Engineer: The target is a HEPN domain-containing protein from the Bacteroidota/Chlorobiota group.

Target sequence: MNKSIDDLIKYRIERAFETLADARILADNSSWNSCINRLYYASFYCINALLIKNNIRTHTHNGCKSKFHAEFVKTGIIDKNFGKLYSDLFDWRQEGDYADFIAFDQTTVVPLLEQTENLIKAIEKLLK

Starting nanobody, numbered sequentially like the target: QVQLVESGGGLVQAGGSLRLSCAASGRTSSLDAVGWFRQAPGKEREIVGAIILIYDSIYYADSVRGRVTISRDYAQNTVYLQMNSLKPEDTAVYYCAAAEYVRLIRIYRPEEYDYWGQGTQVTVSS

Computed backbone of the complex, before any changes:
Amino acid sequence: MNKSIDDLIKYRIERAFETLADARILADNSSWNSCINRLYYASFYCINALLIKNNIRTHTHNGCKSKFHAEFVKTGIIDKNFGKLYSDLFDWRQEGDYADFIAFDQTTVVPLLEQTENLIKAIEKLLK
Amino acid sequence: QVQLVESGGGLVQAGGSLRLSCAASGRTSSLDAVGWFRQAPGKEREIVGAIILIYDSIYYADSVRGRVTISRDYAQNTVYLQMNSLKPEDTAVYYCAAAEYVRLIRIYRPEEYDYWGQGTQVTVSS
Repeated sequence: MNKSIDDLIKYRIERAFETLADARILADNSSWNSCINRLYYASFYCINALLIKNNIRTHTHNGCKSKFHAEFVKTGIIDKNFGKLYSDLFDWRQEGDYADFIAFDQTTVVPLLEQTENLIKAIEKLLK
Repeated sequence: QVQLVESGGGLVQAGGSLRLSCAASGRTSSLDAVGWFRQAPGKEREIVGAIILIYDSIYYADSVRGRVTISRDYAQNTVYLQMNSLKPEDTAVYYCAAAEYVRLIRIYRPEEYDYWGQGTQVTVSS
């Protein structure tokens, strides 16, 4: 009687890929800040799916990040480079201020799109 | 232990171009980022640009955007800084720096970098 949980996990992964596709459109239109924001949420959705699969409840973005690192990154289940990616994107989801520190263009953003896709695929593999 | 060696500095006329190289040796596989910094006489060391090696994503200071390009030769552990349309205010000692870990929002901060080259002088004459 828990196939709604499996459906929720599948839906979160679909949302992750859809959000990544949105990020690519924003990058194509040179909307760099909005693109980075979408990359965070794409990562968040797939990480949330992983936590749900493992019966880990979180109520905040910071809680999600903390549990992901403790349960999957520090343990070596997820490559530490993906842990760093999520932390860097987490820092960037704050509005307004990050543009003052980091100049953005396609050389910044296109590689992050690729790394975010790789994270989603790595998590999808773990869910199977 | 990482060693960084800059090369390619020199004297150039305003409007000219220069390419700086940063060759890394030692335990380079542990590096997270390589940055280019510069320090003009009487000024604080400031970011020019940087690359996060595991993402291959590149970041530039606003003051040089459009005039510099960072690239790397992964096989030779070398990072390049191509500078074009040089101005007298670009005159500085240019440093290559590397970090074993840096949060991306702090990539511009010299104190985040663990290893530093000796620096190479770039002088832009009017």

Analyst: All structures and binding outcomes here are computational estimates, and none has been measured.

Engineer: What does V102R/R103P do in the binder's CDR3?

Analyst: It scores far below the starting design, with no reliable pose. Originally, V102's backbone hydrogen-bonds to target K84, and R103 forms a salt bridge with target D91. Proline cannot keep that bridge, and a new arginine near K84 may be repelled. We keep the starting design.

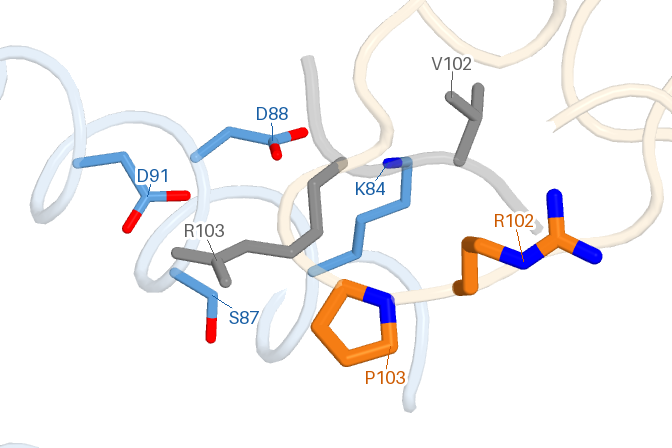
V102R/R103P laid onto the earlier pose near target K84, D88 and D91, with old side chains gray, new ones orange and target residues blue. Dashes in these pictures mark polar contacts in a single prediction; only those that persist from model to model count as bonds in the text.

Engineer: How about Y59L/L104A?

Analyst: Predicted binding is stronger, making this the best design so far. In CDR2, leucine rests against target I102 and T108, as tyrosine did. In CDR3, alanine retains the backbone hydrogen bond to target D88 and the packing against D88 and W92. Binder I58 gains a backbone-to-backbone bond with target T108. Smaller side chains may let the loops settle better, though neither mutation is tested alone.

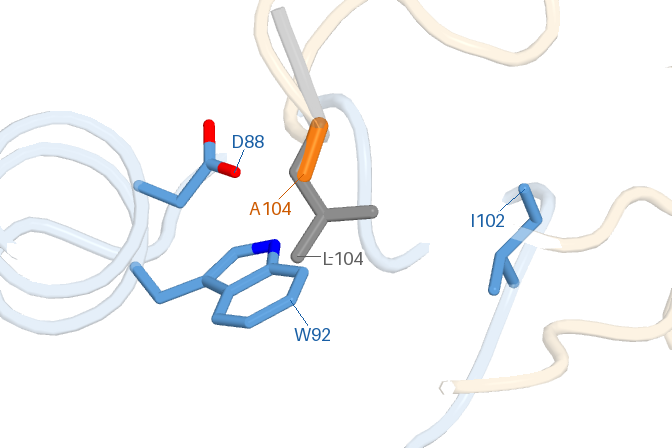
L104A with target D88, W92 and I102.

Engineer: Building on that, what happens with S57M/V102F?

Analyst: It ranks worse and is dropped. Methionine reaches target L112 but gives up serine's hydrogen bond to the backbone of target T108. Phenylalanine adds packing against target K84, while binder D32 loses its salt bridge to that lysine and binder I58 loses a backbone bond to target T107. The added bulk seems to cost more than it brings.

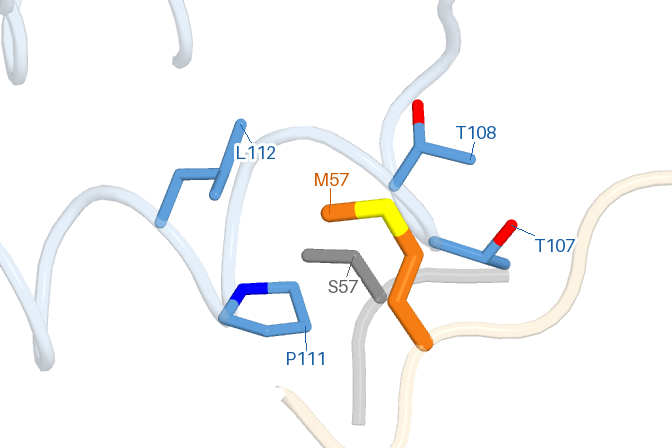
S57M with target T107, T108, P111 and L112.

Engineer: And S57E/Y101S?

Analyst: The calculation strongly disfavors the pair and finds no dependable pose. Binder S57 sits against target T108, where a longer, charged glutamate may fit poorly. Serine at 101 would also remove the ring lying against target K84. Either could be responsible, and neither is kept.

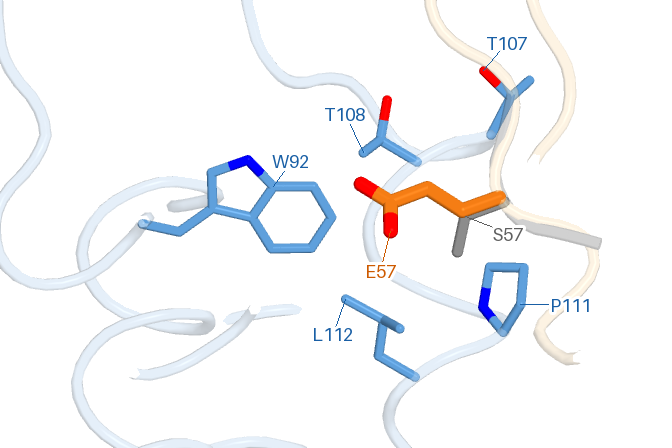
S57E laid onto the earlier pose near target W92, T108 and L112.

Engineer: What comes of D56Q/R103K?

Analyst: It scores about level with the best design so far, which stays. Binder position 56 only grazes target T107 and P111 with either residue. Lysine preserves the salt bridge to target D91, although it sits near the similarly charged target K65. Either positive side chain appears to serve.

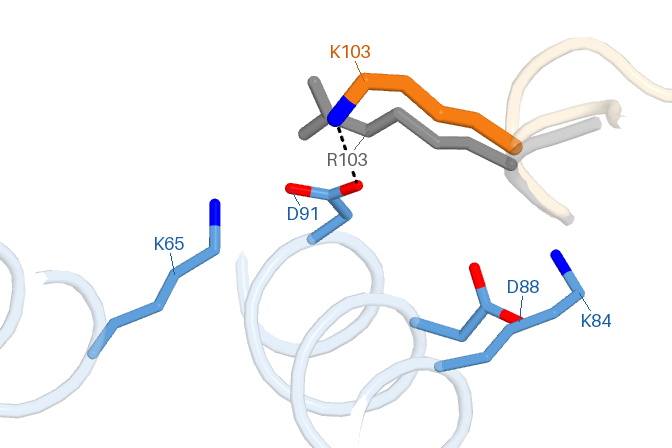
R103K with target K65, K84, D88 and D91.

Engineer: Where does D56G/Y101F land?

Analyst: The ranking is essentially unchanged, so we don't adopt it. Glycine skims the target just as aspartate did. Phenylalanine loses tyrosine's steady contact with target K84, while binder L59 picks up target W92 and F104. Either the lost contact matters little or the gains offset it.

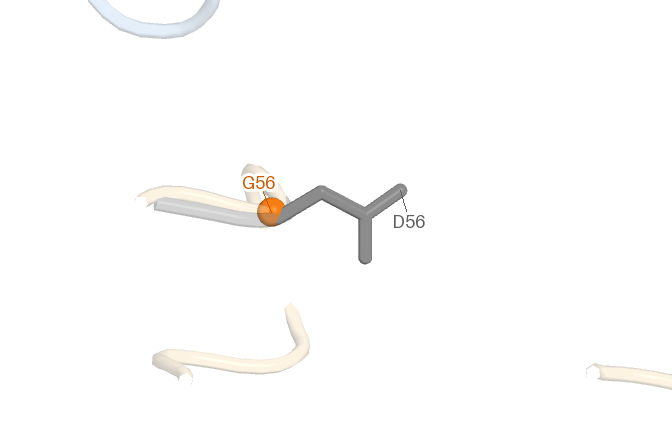
D56G, with no target residue close enough to draw.

Engineer: What about S57T/R103K?

Analyst: The modelled interaction is about as strong as before, and the design stays put. Threonine keeps serine's hydrogen bond to target T108 and adds packing on L112, while lysine again pairs with target D91. Binder L59 gains packing, but I58 loses backbone bonds to target T107 and T108, perhaps evening things out.

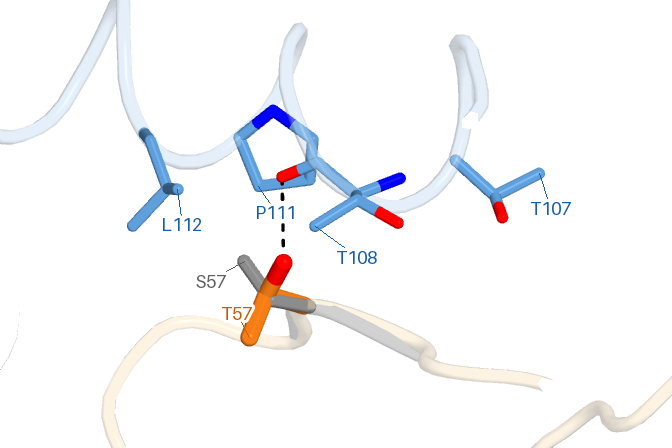
S57T with target T107, T108, P111 and L112.

Engineer: How does Y55R/R103W fare?

Analyst: It ranks far worse, yields no trustworthy pose and is discarded. Binder Y55 in CDR2 lies against target L85, L112 and Q115 and hydrogen-bonds to D88. Arginine probably suits that partly hydrophobic patch poorly, and tryptophan cannot replace R103's salt bridge to target D91.

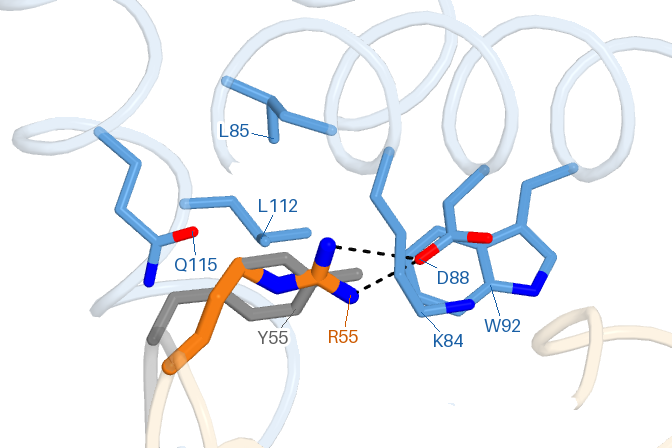
Y55R with target K84, L85, D88, L112 and Q115.

Engineer: And Y101F/A104R?

Analyst: Predicted binding is much weaker, with no credible pose, so both are left out. Y101F, which removes a hydroxyl near target K84, was tolerated alongside D56G, so suspicion falls on A104R. The binder's alanine sits against target D88 and W92, where a long, charged side chain may not fit despite the nearby acid.

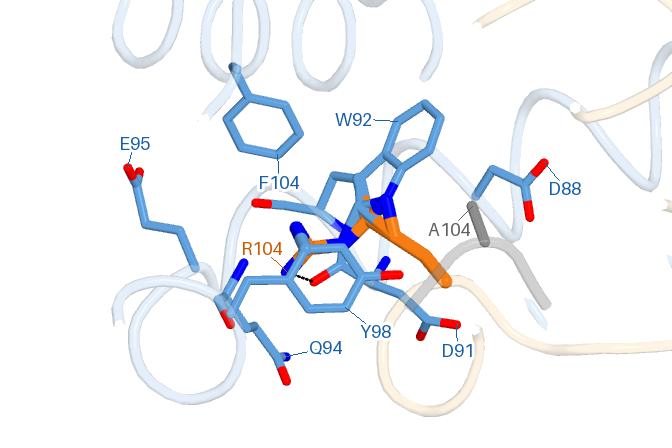
A104R with target D88, D91, W92 and E95.

Engineer: What does I54T/I105S bring?

Analyst: The modelled interaction gets stronger, and this becomes the best design so far. Threonine in CDR2 keeps isoleucine's contacts with target N81 and K84. Serine in CDR3 still packs against target D91 and Y98, and adds a hydrogen bond to D91. Binder Y55 also gains packing on target K84 and D88. Small polar residues plausibly suit these polar neighbours, though the credit can't be divided.

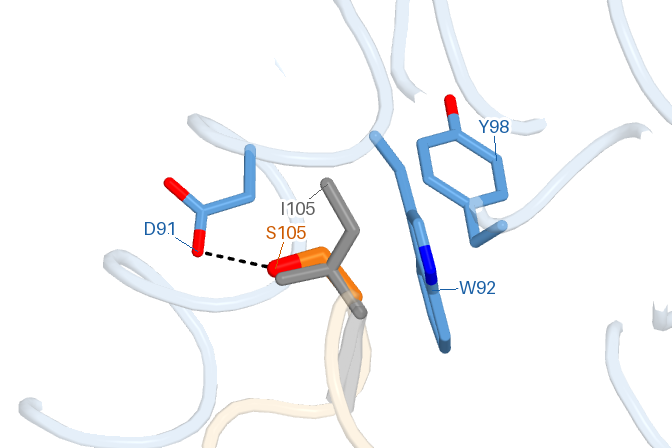
I105S with target D91, W92 and Y98.

Engineer: From there, what about L59G/A104V?

Analyst: It scores far below that design and is set aside, without a convincing pose. Binder L59 now nestles among target W92, I102, F104 and T108, and glycine would leave that space empty. Valine branches close to the backbone that bonds to target D88, which may be awkward. Size alone is an unlikely problem at 104, since leucine fitted originally.

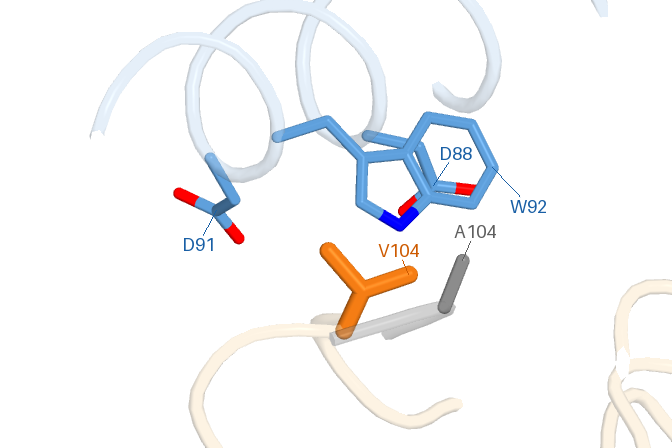
A104V with target D88, D91 and W92.

Engineer: How does S57A/E100D compare?

Analyst: It ranks about the same and isn't carried forward. Alanine stays against target T108 but lacks serine's hydrogen bond, suggesting that bond is dispensable. Neither acid at binder position 100 in CDR3 makes lasting contact with the target.

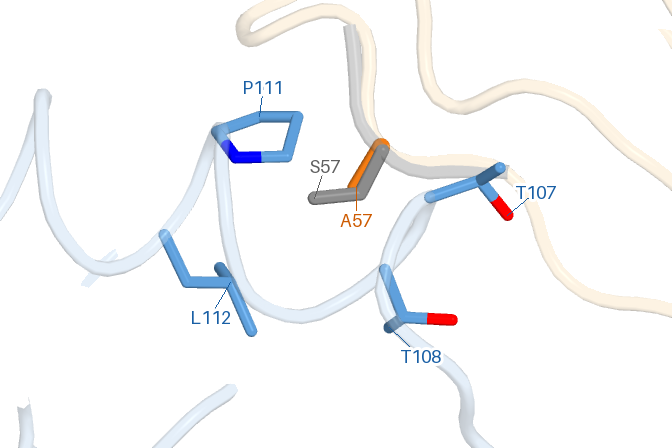
S57A with target T107, T108, P111 and L112.

Engineer: What happens with D56N/I107A?

Analyst: The calculation favors it, giving a new best design so far. Asparagine brushes target T107 and P111 as aspartate did, and alanine loses isoleucine's faint contact with target I102, so direct contacts don't explain the gain. Elsewhere, binder S105 moves its hydrogen bond from target D91 to E95, and binder R106 forms a salt bridge with E95. A small shift in CDR3 may be responsible.

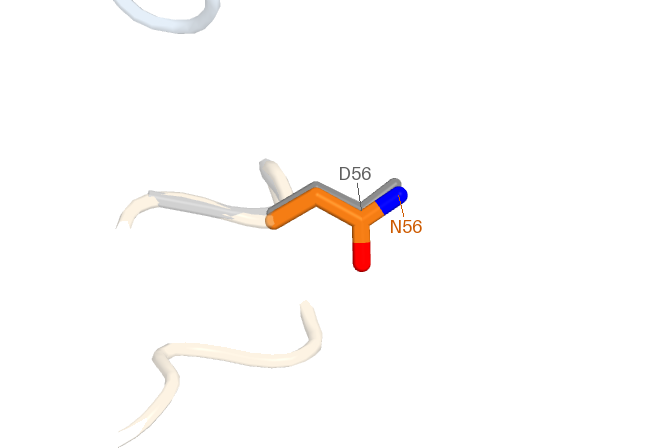
D56N, with no target residue near enough to show.

Engineer: With those in place, what does T54V/S105F do?

Analyst: Predicted binding is weaker, so we keep threonine and serine. Valine touches the same target residues, N81 and K84. Phenylalanine packs against target D91, E95 and Y98 but cannot make serine's hydrogen bond to E95, and binder R106 loses its salt bridge there. This acidic patch seems to prefer polar partners.

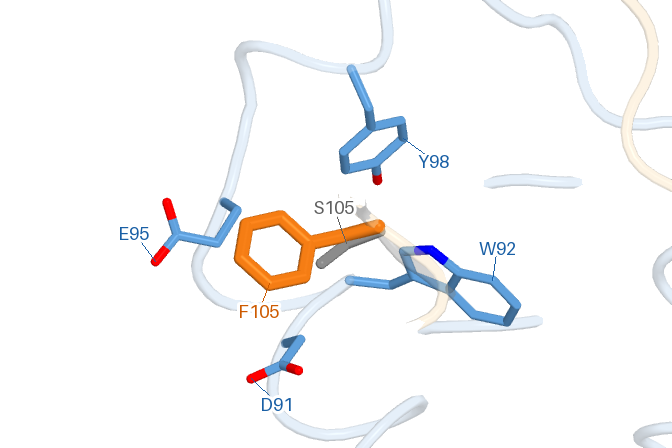
S105F with target D91, W92, E95 and Y98.

Engineer: And L59N/R109N?

Analyst: The pair ranks far worse and goes no further. Asparagine at 59 still meets target I102 and F104 and adds a hydrogen bond to T108, but it loses leucine's contact with W92. An amide is probably a poor match for that hydrophobic cluster. Binder R109 only brushed target D97, though losing its charge could contribute too.

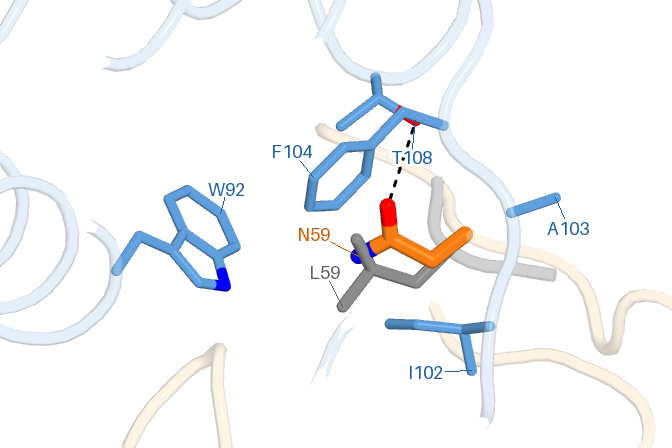
L59N with target W92, I102, F104 and T108.

Engineer: What is the result for N56F/Y108N?

Analyst: It scores below the best design so far, which stands. Phenylalanine at 56 remains at the fringe. Binder Y108 in CDR3 lay against target Y98, F101 and I102, whereas asparagine reaches only I102. The salt bridge from binder R106 to target E95 also disappears. Lost aromatic packing is a plausible cause.

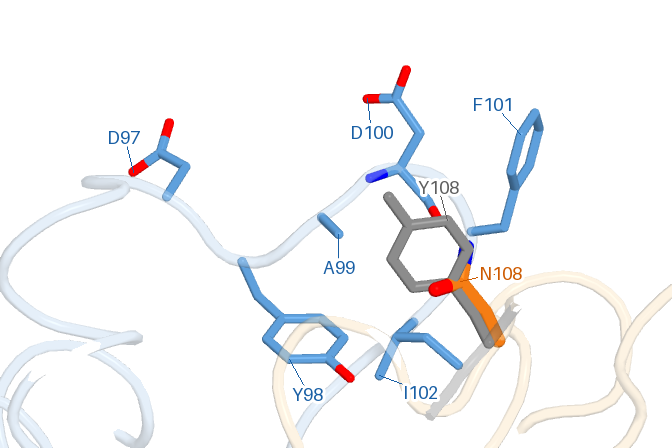
Y108N with target Y98, F101 and I102.

Engineer: How about I58S/R103A?

Analyst: The modelled interaction gets weaker, and neither mutation is retained. Serine keeps the backbone bonds to target T107 and T108 but loses isoleucine's packing on T107. Alanine gives up R103's salt bridges to target D91 and E95. Since lysine was tolerated at 103, the missing charge may well matter.

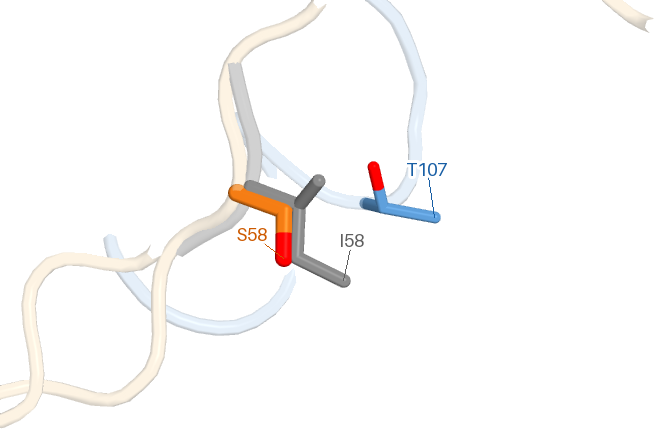
I58S with target T107.

Engineer: What does S57P/Y108F give?

Analyst: It is strongly disfavored by the calculation, so the design is unchanged. Proline loses serine's hydrogen bond to target T108, but so did alanine with little effect, which makes backbone strain a likelier concern. Phenylalanine keeps contact with target I102 while losing Y98 and F101, so a ring alone may not replace tyrosine. The two effects can't be separated.

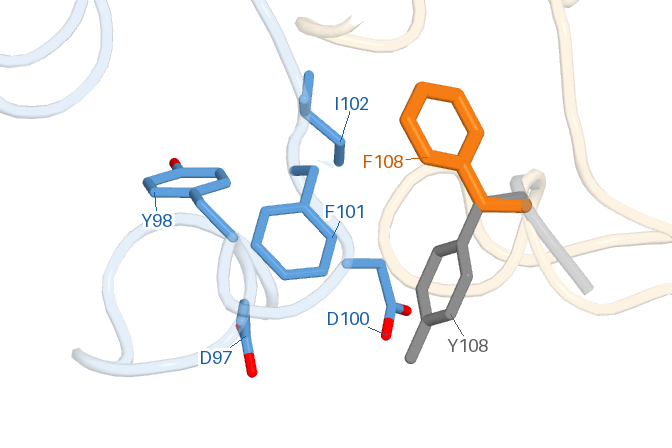
Y108F with target Y98, F101 and I102.

Engineer: Which design is best overall?

Analyst: The one carrying I54T/D56N/Y59L/L104A/I105S/I107A. It ranks far better than the start, and its interface is predicted with confidence.

Final sequence: QVQLVESGGGLVQAGGSLRLSCAASGRTSSLDAVGWFRQAPGKEREIVGAIILTYNSILYADSVRGRVTISRDYAQNTVYLQMNSLKPEDTAVYYCAAAEYVRASRAYRPEEYDYWGQGTQVTVSS

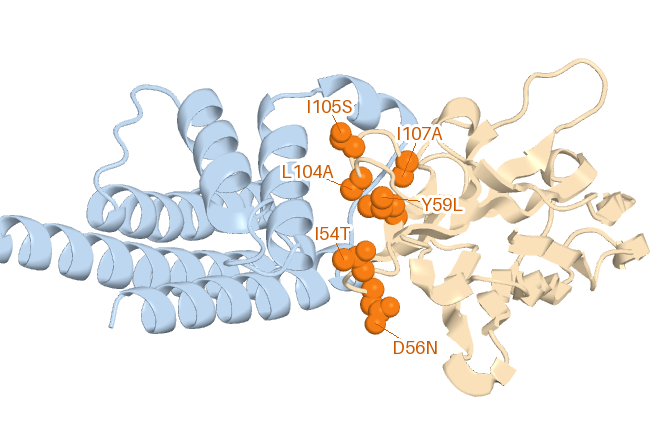
The final complex, with the target pale blue, the binder pale orange and side chains that differ from the start as orange spheres.

Engineer: So what does this target want from a binder?

Analyst: The predictions favor polar partners along its charged helical face. Binder D32 pairs with target K84, a positive residue at 103 meets target D91, and binder S105 and R106 engage target E95. Small residues suit binder positions 54 and 104, with the backbone at 104 bonding to target D88.

Around these, they favor hydrophobic packing: binder Y55 against target L85 and L112, binder L59 against target W92, I102 and F104, and binder Y108 against target Y98, F101 and I102. Binder I58 holds target T107 and T108 through its backbone, next to a small residue at 57.

Because the mutations come in pairs, the warnings are inferences. The predictions argue against bulk or proline at binder position 57, losing the charge at 103, arginine or valine at 104, phenylalanine at 105, glycine or asparagine at 59, and replacing the tyrosines at 55 and 108.